The target is cold shock-like protein CspA: MDTGTVKWFNETKGFGFISPDNGGDDLFAHFSEIRGTGFKTLTDNQKVSYEVKRGPKGLQASNITPL

The starting binder is a nanobody, numbered sequentially along its chain: QVQLQESGGGLVAAGGSLRLSCAASGNSFGYYMMGWYRQAPGKERELVASIDFFDDTNYADSVKGRFTISRDNAKNTVYLAMASLKPEDTAVYYCAATTNYKDKARLLTPSGWSYWGQGTQVTVSS

Folding the sequences together gives this model.
């Protein structure tokens, strides 16, 4: 369980990046990994919790939960 | 943190070829926008080629048809294959990476890129 802040999210394309709170490299965030109901999106500067998983092009955020 | 290290530069005769490599640290590399910049003596740093995580490429007009950017996500490496080299290609070549590509217009200037290598010299003799 890690926390971070959404750097940016492109709602139309369904992806963006999270800046980890404890440092480290920006992590890819795909809409399919967002927990919750309705249209799954994030807003810039939104606080989130997440886990790290291996995606097709490297490590990415998973279980992304708005805080 | 992402760290970038270029290699493959050197002295080459006009008409020759070189392949530059840029090794990146970290495990999320495949999602970053990657690019090659160059800076000739007395000139500003200019974007030469870029590749996004969809593998869509872009090239400066001065290098189209001669240079090819590619990447190998398994090796965290970006390449610049340079063919038909000309003396005006002489420059320090820099690898760059960023996640700041929500607005790609910012990537036309060096300030839009977050991580930079130290540079590798390419010298093309006449």
């Amino acid at each position: 369980m890690d926390t971070g802040t959404v750097k940016w999210f492109n709602e139309t394309k369904g992806f963006g990046f999270i800046s980890p709170d404890n440092g480290g490299d920006d992590l890819f965030a795909h809409f399919s990994e967002i927990r919750g109901t309705g249209f799954k999106t994030l807003t810039d500067n939104q606080k989130v919790s997440y886990e790290v998983k291996r995606g097709p092009k490297g490590l990415q955020a998973s279980n992304i939960t708005p805080l | 943190q992402v760290q970038l290290q270029e290699s493959g530069g050197g002295l080459v005769a006009a008409g020759g070829s070189l392949r530059l490599s840029c090794a990146a640290s970290g495990n999320s590399f495949g999602y970053y926008m990657m690019g090659w910049y160059r800076q000739a003596p007395g000139k500003e740093r200019e974007l030469v080629a870029s590749i996004d995580f969809f593998d869509d490429t872009n090239y400066a007009d001065s290098v189209k048809g001669r240079f090819t950017i590619s990447r190998d996500n398994a090796k965290n490496t970006v390449y610049l294959a340079m063919a038909s080299l000309k003396p005006e290609d002489t420059a320090v070549y820099y690898c760059a990476a960023t996640t700041n590509y929500k607005d790609k217009a910012r990537l036309l200037t060096p300030s839009g890129w977050s991580y930079w290598g130290q540079g590798t010299q390419v010298t093309v003799s006449s």

Every structure and every change in binding described here is predicted, not measured.

Is Y31L+T99R predicted to weaken the starting nanobody's binding?

Yes, greatly. In CDR1, binder Y31 lies against target F17, F28, K57, G58 and Q60, while T99 in CDR3 hydrogen-bonds to target K7, W8 and D26. The edited nanobody cannot be placed reliably on CspA, and neither edit can be blamed alone. The starting design remains the template, the best design so far, on which each trial is built.

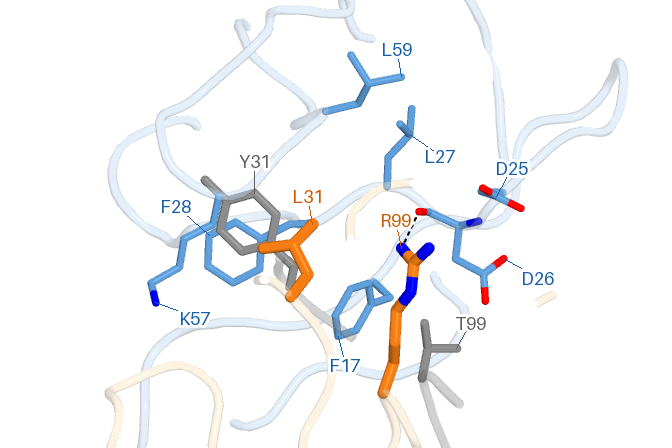
Y31L+T99R is shown with old side chains in gray, new ones in orange and target residues, including F17, D26, F28 and K57, in blue. Throughout, dashed lines are the polar contacts of just the one model drawn; the description keeps to bonds found in a majority of the models.

True or false: F54G strengthens predicted binding to the target.

False; modelled binding is essentially unchanged, and the template stays. Binder F54 in CDR2 rests on target F15, whereas glycine makes no lasting contact. Losing a whole ring at so little cost suggests that this contact contributes little.

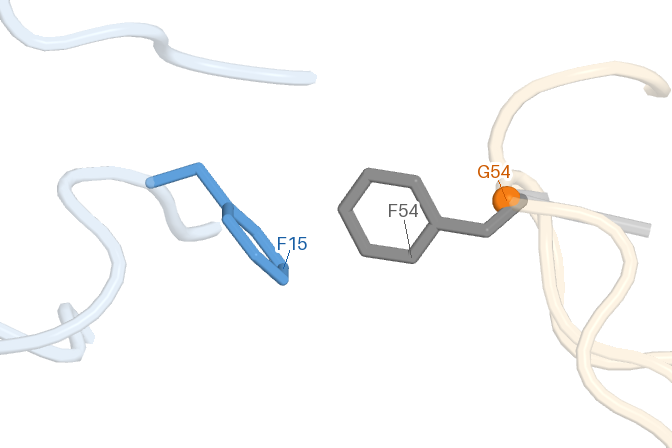
F54G is shown beside target F15.

Assume T99N+K102R is introduced. Is binding to the target predicted to drop?

No, it is predicted to stay level. Binder N99 keeps threonine's hydrogen bonds, though it no longer packs against target D26. Like lysine, R102 lies on target W8 and forms a salt bridge with target D44. Elsewhere, a backbone hydrogen bond to target D25 passes from binder V2 to N27. Both edits largely preserve the chemistry, and neither is kept.

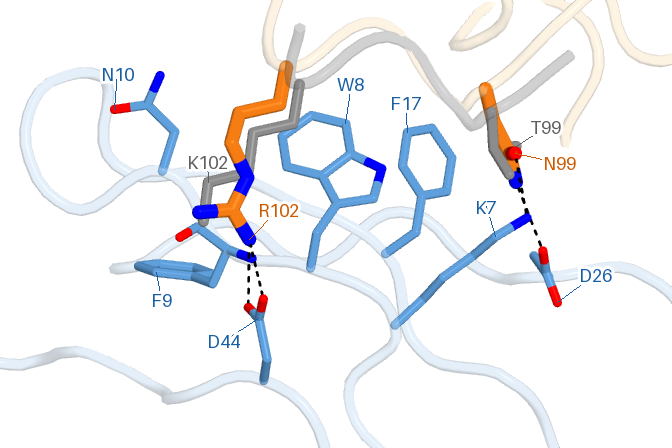
T99N+K102R appears with target residues including K7, W8, F17, D26 and D44.

Does S114W weaken computed binding?

Yes, it does, so the template stands. Binder S114 in CDR3 has no stable partner on CspA, and tryptophan reaches across to target K7. However, binder T99 and N100 lose their hydrogen bonds to that lysine, and binder V2 stops packing against target D25. The bulky ring may displace more than it adds.

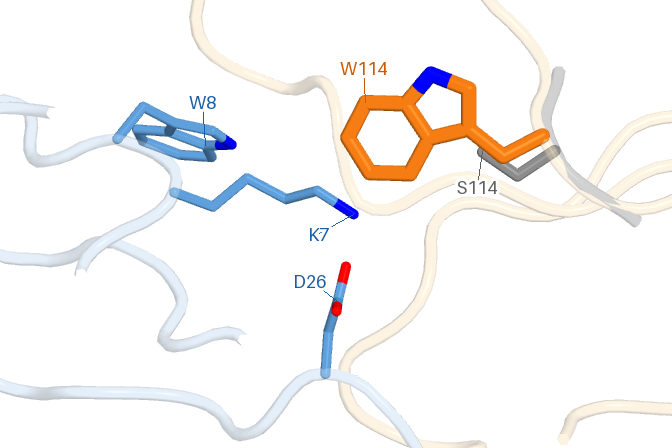
S114W is shown with target K7, W8 and D26.

True or false: K102L is expected to strengthen binding.

False; predicted binding gets weaker, and the edit is dropped. Binder K102 offers a long hydrocarbon stem to target W8 and a positive tip to target D44. Leucine holds neither contact, and neighbouring binder Y101 trades target F15 for K13. Since arginine is tolerated here, the position seems to need reach and positive charge.

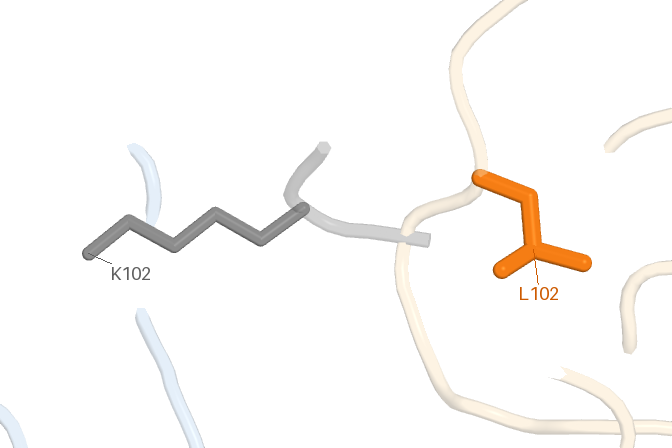
K102L is shown with the old binder laid onto the new pose and no target residue close enough to draw.

Suppose F29D+K102L is introduced. Is binding predicted to drop?

Yes, it is predicted to drop, and the template is unchanged. Binder F29 makes no persistent target contact, while K102L again removes the charge that pairs with target D44. The variant's position on CspA is too uncertain to read contacts from. K102L is unfavorable by itself, so the effect of F29D remains unclear.

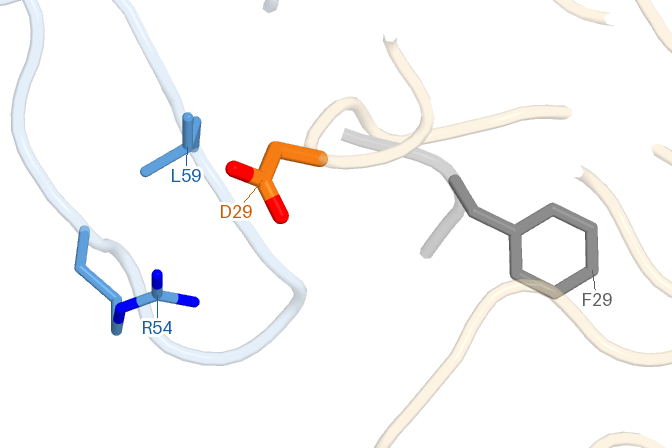
F29D is shown near target R54 and L59, with the variant laid onto the earlier design's pose.

Does T99S weaken modelled binding?

No, it is predicted to strengthen it, and T99S enters the template. Serine keeps the contacts with target W8, F17 and D26 but gives up the hydrogen bond to target K7. Binder N100 switches from hydrogen bonding to packing against that lysine, and binder Y115 gains a hydrogen bond to target D25. Shedding threonine's methyl group while keeping its hydroxyl may let CDR3 settle more comfortably.

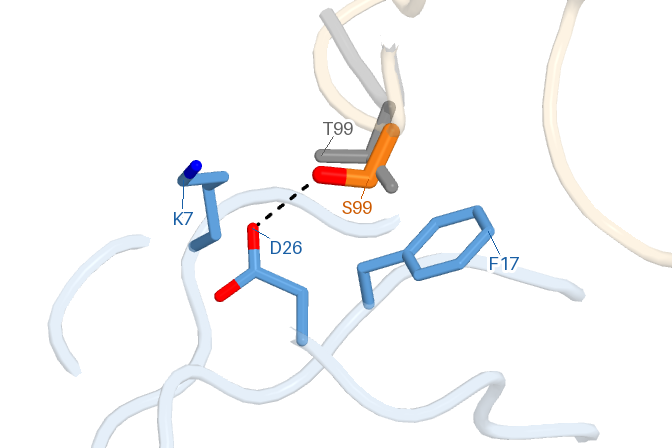
T99S is shown among target K7, F17 and D26.

True or false: G30L improves predicted binding.

False; computed binding weakens, so glycine stays. Binder G30 only grazes target K57 in the template. Leucine packs against that lysine, but binder R71 now lies close to it too. Repulsion between these positive charges, or the loss of glycine's backbone freedom, may outweigh the added packing.

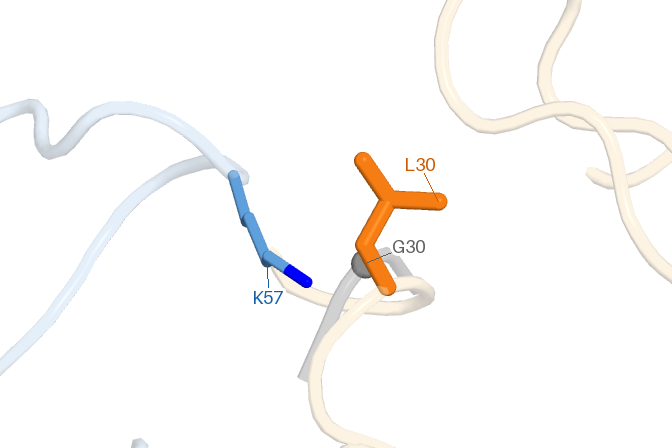
G30L appears next to target K57.

Assume M33V+N100D is introduced. Is binding expected to fall?

No, it is predicted to rise, and both edits join the template. Neither methionine nor valine at binder position 33 holds a target contact. Binder D100 lies against target K7 as asparagine does, and binder S99 gains a hydrogen bond to the same lysine. A negative charge plausibly suits this spot, although no salt bridge appears and the credit cannot be divided between the edits.

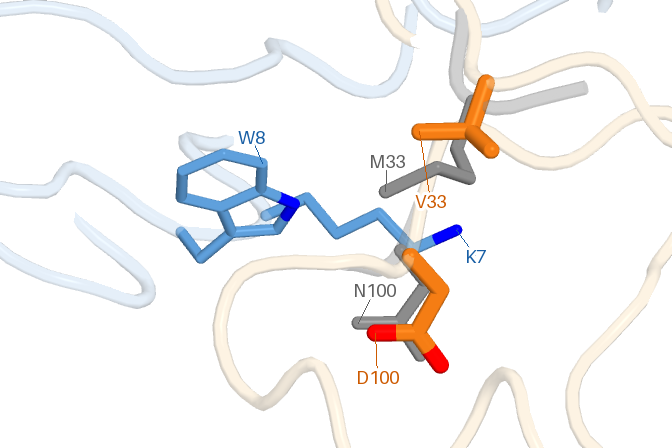
M33V+N100D is shown with target K7 and W8.

Does S99N weaken predicted binding?

Yes, it does, and serine is retained. Asparagine preserves the hydrogen bonds to target K7, W8 and D26 but loses the packing on D26. Binder Y32 lets go of target F17 and D26, and binder D100 leaves target K7. New hydrogen bonds from binder N27 and S28 apparently do not compensate. Asparagine, like threonine, may be a little too large for the best fit.

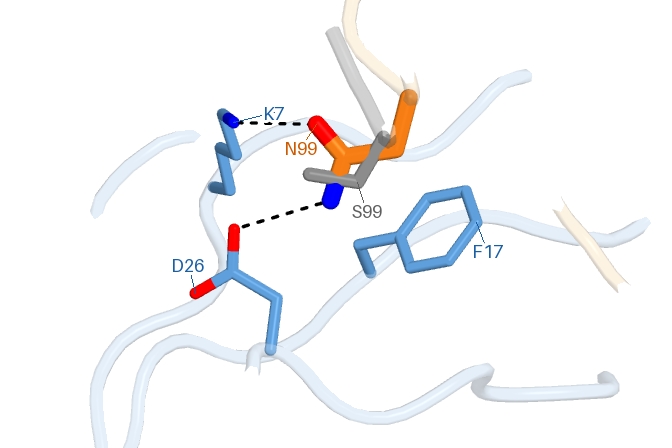
S99N appears with target K7, F17 and D26.

True or false: S28T strengthens modelled binding.

True, predicted binding improves, and S28T is carried forward. Binder S28 hydrogen-bonds to the backbone of target K57, whereas threonine only brushes target D25, D26, L27 and L59. These contacts do not explain the gain.

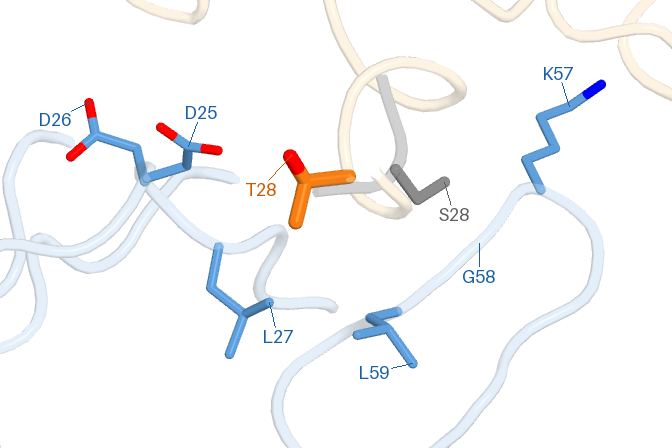
S28T is shown with target D25, D26, L27, K57, G58 and L59.

If Y32R is introduced, is binding predicted to drop?

Yes, it is predicted to drop sharply, so tyrosine stays. Binder Y32 packs against target F17 and D26 and hydrogen-bonds to the latter's backbone. Arginine might seem a match for the target's acidic D25 and D26, yet it hardly touches them, and binder S99 loses its bond to target K7. A nearby opposite charge seems a poor substitute for a well-seated ring.

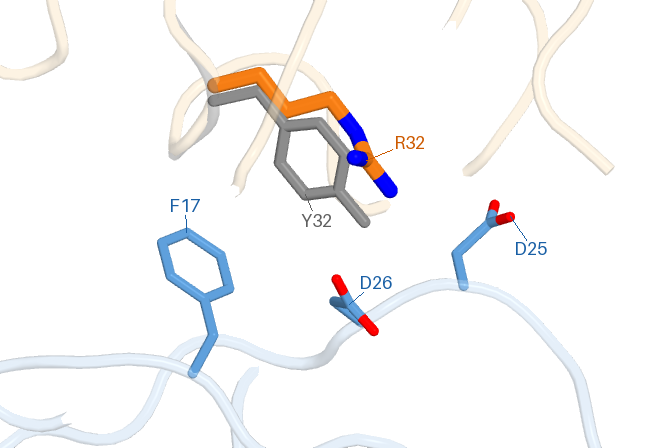
Y32R is shown beside target F17, D25 and D26.

Does Y31Q+F53Y weaken computed binding?

Yes, by a wide margin, and neither edit is kept. Binder Q31 still touches target F17, F28 and K57, but exchanges tyrosine's hydrogen bonds to K57 and Q60 for bonds to the target backbone at G58 and L59. Binder Y53 keeps phenylalanine's contacts with target F28 and K57 while losing F15. Poorer packing on the target's aromatic surface, from either edit or both, is a likely cause.

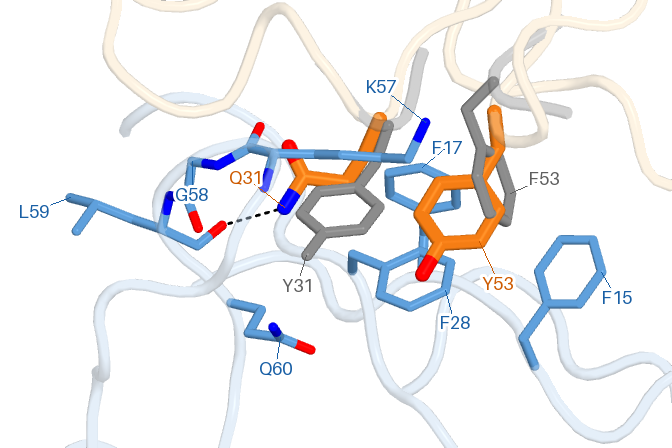
Y31Q+F53Y appears with target residues including F15, F17, F28, K57 and Q60.

True or false: Y31V is predicted to strengthen binding.

False; modelled binding gets far weaker, and the template stands. No dependable bound arrangement emerges for the variant. Valine is hydrophobic but short, and probably cannot span target F17 and F28 as tyrosine does. It also lacks a hydroxyl for hydrogen bonding near target K57 and Q60. This single edit shows that binder Y31 matters in its own right.

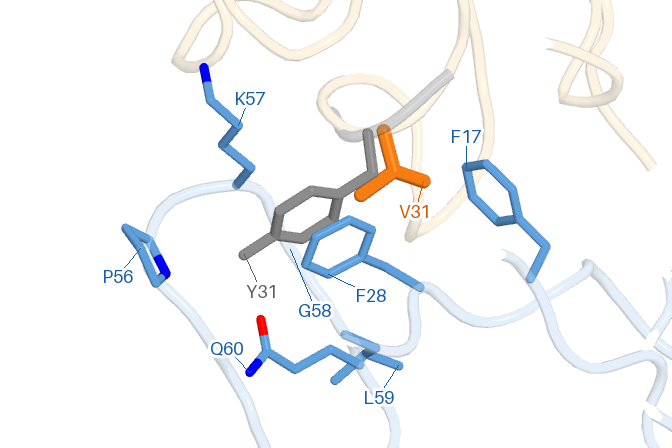
Y31V is shown with target F17, F28 and the stretch from P56 to Q60.

Assume N27L+F53G is introduced. Is binding predicted to fall?

Yes, a large fall is predicted, and the pair is discarded. Binder N27 lies on target L59 and shares a backbone hydrogen bond with it, while leucine merely skims target D25. Binder G53 keeps its backbone bond to target K57 but has no side chain to cover F15 and F28. Binder Y32 and S99 also loosen their hold on target D26. Either edit could account for the loss.

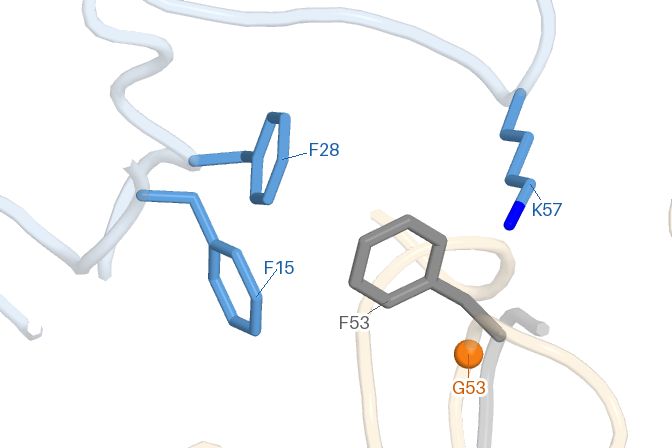
F53G is shown with target F15, F28 and K57.

Does N27Q+S99G weaken predicted binding?

Yes, severely, so the template is unchanged. The edits lengthen binder N27, which sits against target L59, and strip the side chain from binder S99, which nestles among target K7, F17 and D26. The variant has no trustworthy placement, so it is unclear which contacts survive or which edit costs more.

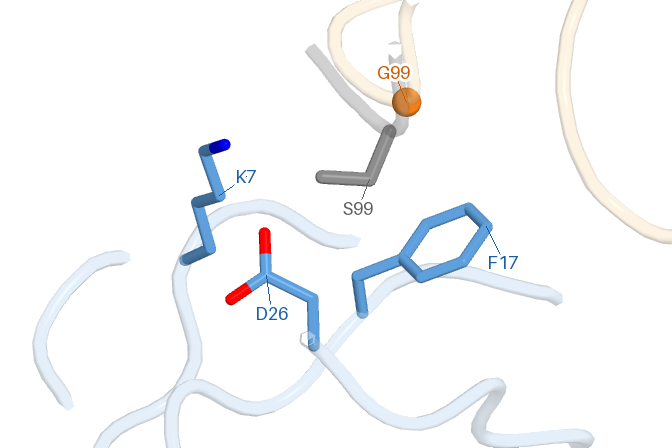
S99G appears among target K7, F17 and D26.

True or false: F53L+F54V strengthens computed binding.

True, binding is predicted to improve, and both edits enter the template. Binder L53 still covers target F15 and F28 and keeps the backbone bond to K57, though it no longer packs against that lysine. Binder V54 gives up the seemingly dispensable contact with target F15. Meanwhile, binder V2 gains a backbone bond to target D25, and binder Y31 packs against target Q60. Smaller hydrophobic residues in CDR2 may together let the rest seat better.

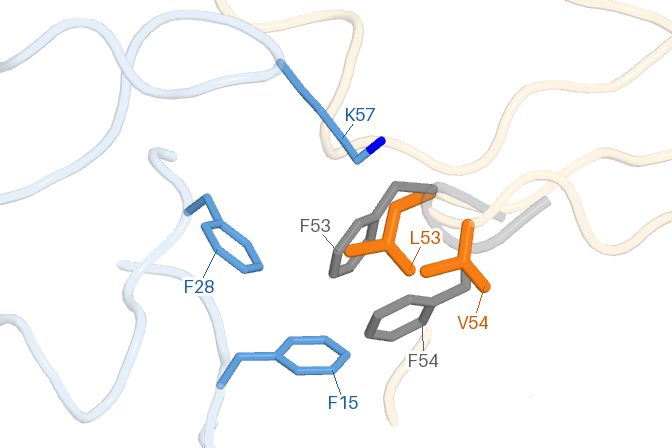
F53L+F54V is shown with target F15, F28 and K57.

Suppose G30V+L53G is introduced. Is binding expected to drop?

Yes, it is predicted to drop steeply, and neither edit is kept. Binder V30 packs against target K57 in place of glycine's backbone hydrogen bond, and binder G53 loses target F15 and F28. Binder V2 and N27 also lose backbone bonds to the target, and binder Y31 stops packing against target Q60. Binder V54 now reaches target F15 and binder D55 forms a salt bridge with target K57, but these gains apparently fall well short.

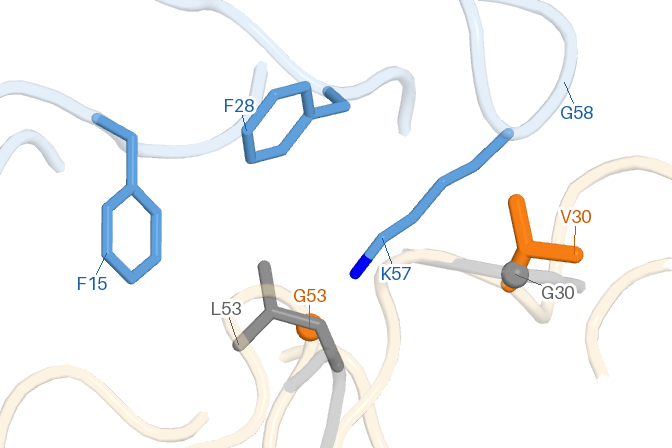
G30V+L53G appears with target F15, F28, K57 and G58.

Which design is best overall?

It carries S28T+M33V+F53L+F54V+T99S+N100D and is predicted to bind far better than the starting nanobody, with a confidently modelled interface. Its sequence is: QVQLQESGGGLVAAGGSLRLSCAASGNTFGYYVMGWYRQAPGKERELVASIDLVDDTNYADSVKGRFTISRDNAKNTVYLAMASLKPEDTAVYYCAATSDYKDKARLLTPSGWSYWGQGTQVTVSS

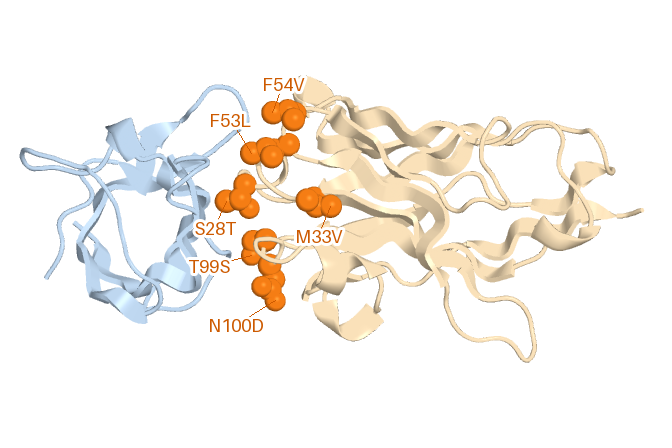
The whole final complex is shown with the target in pale blue, the binder in pale orange and the side chains that differ from the start as orange spheres.

What does CspA want from a binder?

The predictions favor covering the target's aromatic W8, F15, F17 and F28, with polar contacts around them. Binder Y31, Y32 and Y101 supply rings, and Y31 and Y32 add hydrogen bonds; Y101 is never edited, so its role rests on contacts alone. Binder position 53 suits a hydrophobic side chain against target F15 and F28, with leucine doing well alongside V54, where no ring is needed.

Around that patch, the models favor a small hydroxyl-bearing serine at binder position 99 for target K7 and D26, and a long, positive side chain at 102 for target W8 and D44. They retain binder N27 and G30, whose backbones bond to those of target L59 and K57. They also favor binder T28 and the V33 and D100 pair, for less certain reasons.

The predictions argue against removing the binder's ring at 31 or 32, adding bulk at 30 or 114, and losing the charge at 102. Glycine at 53 or 99 also looks risky, though each is tried only alongside another edit. A new contact seldom pays when it disturbs the packing and hydrogen bonds already in place.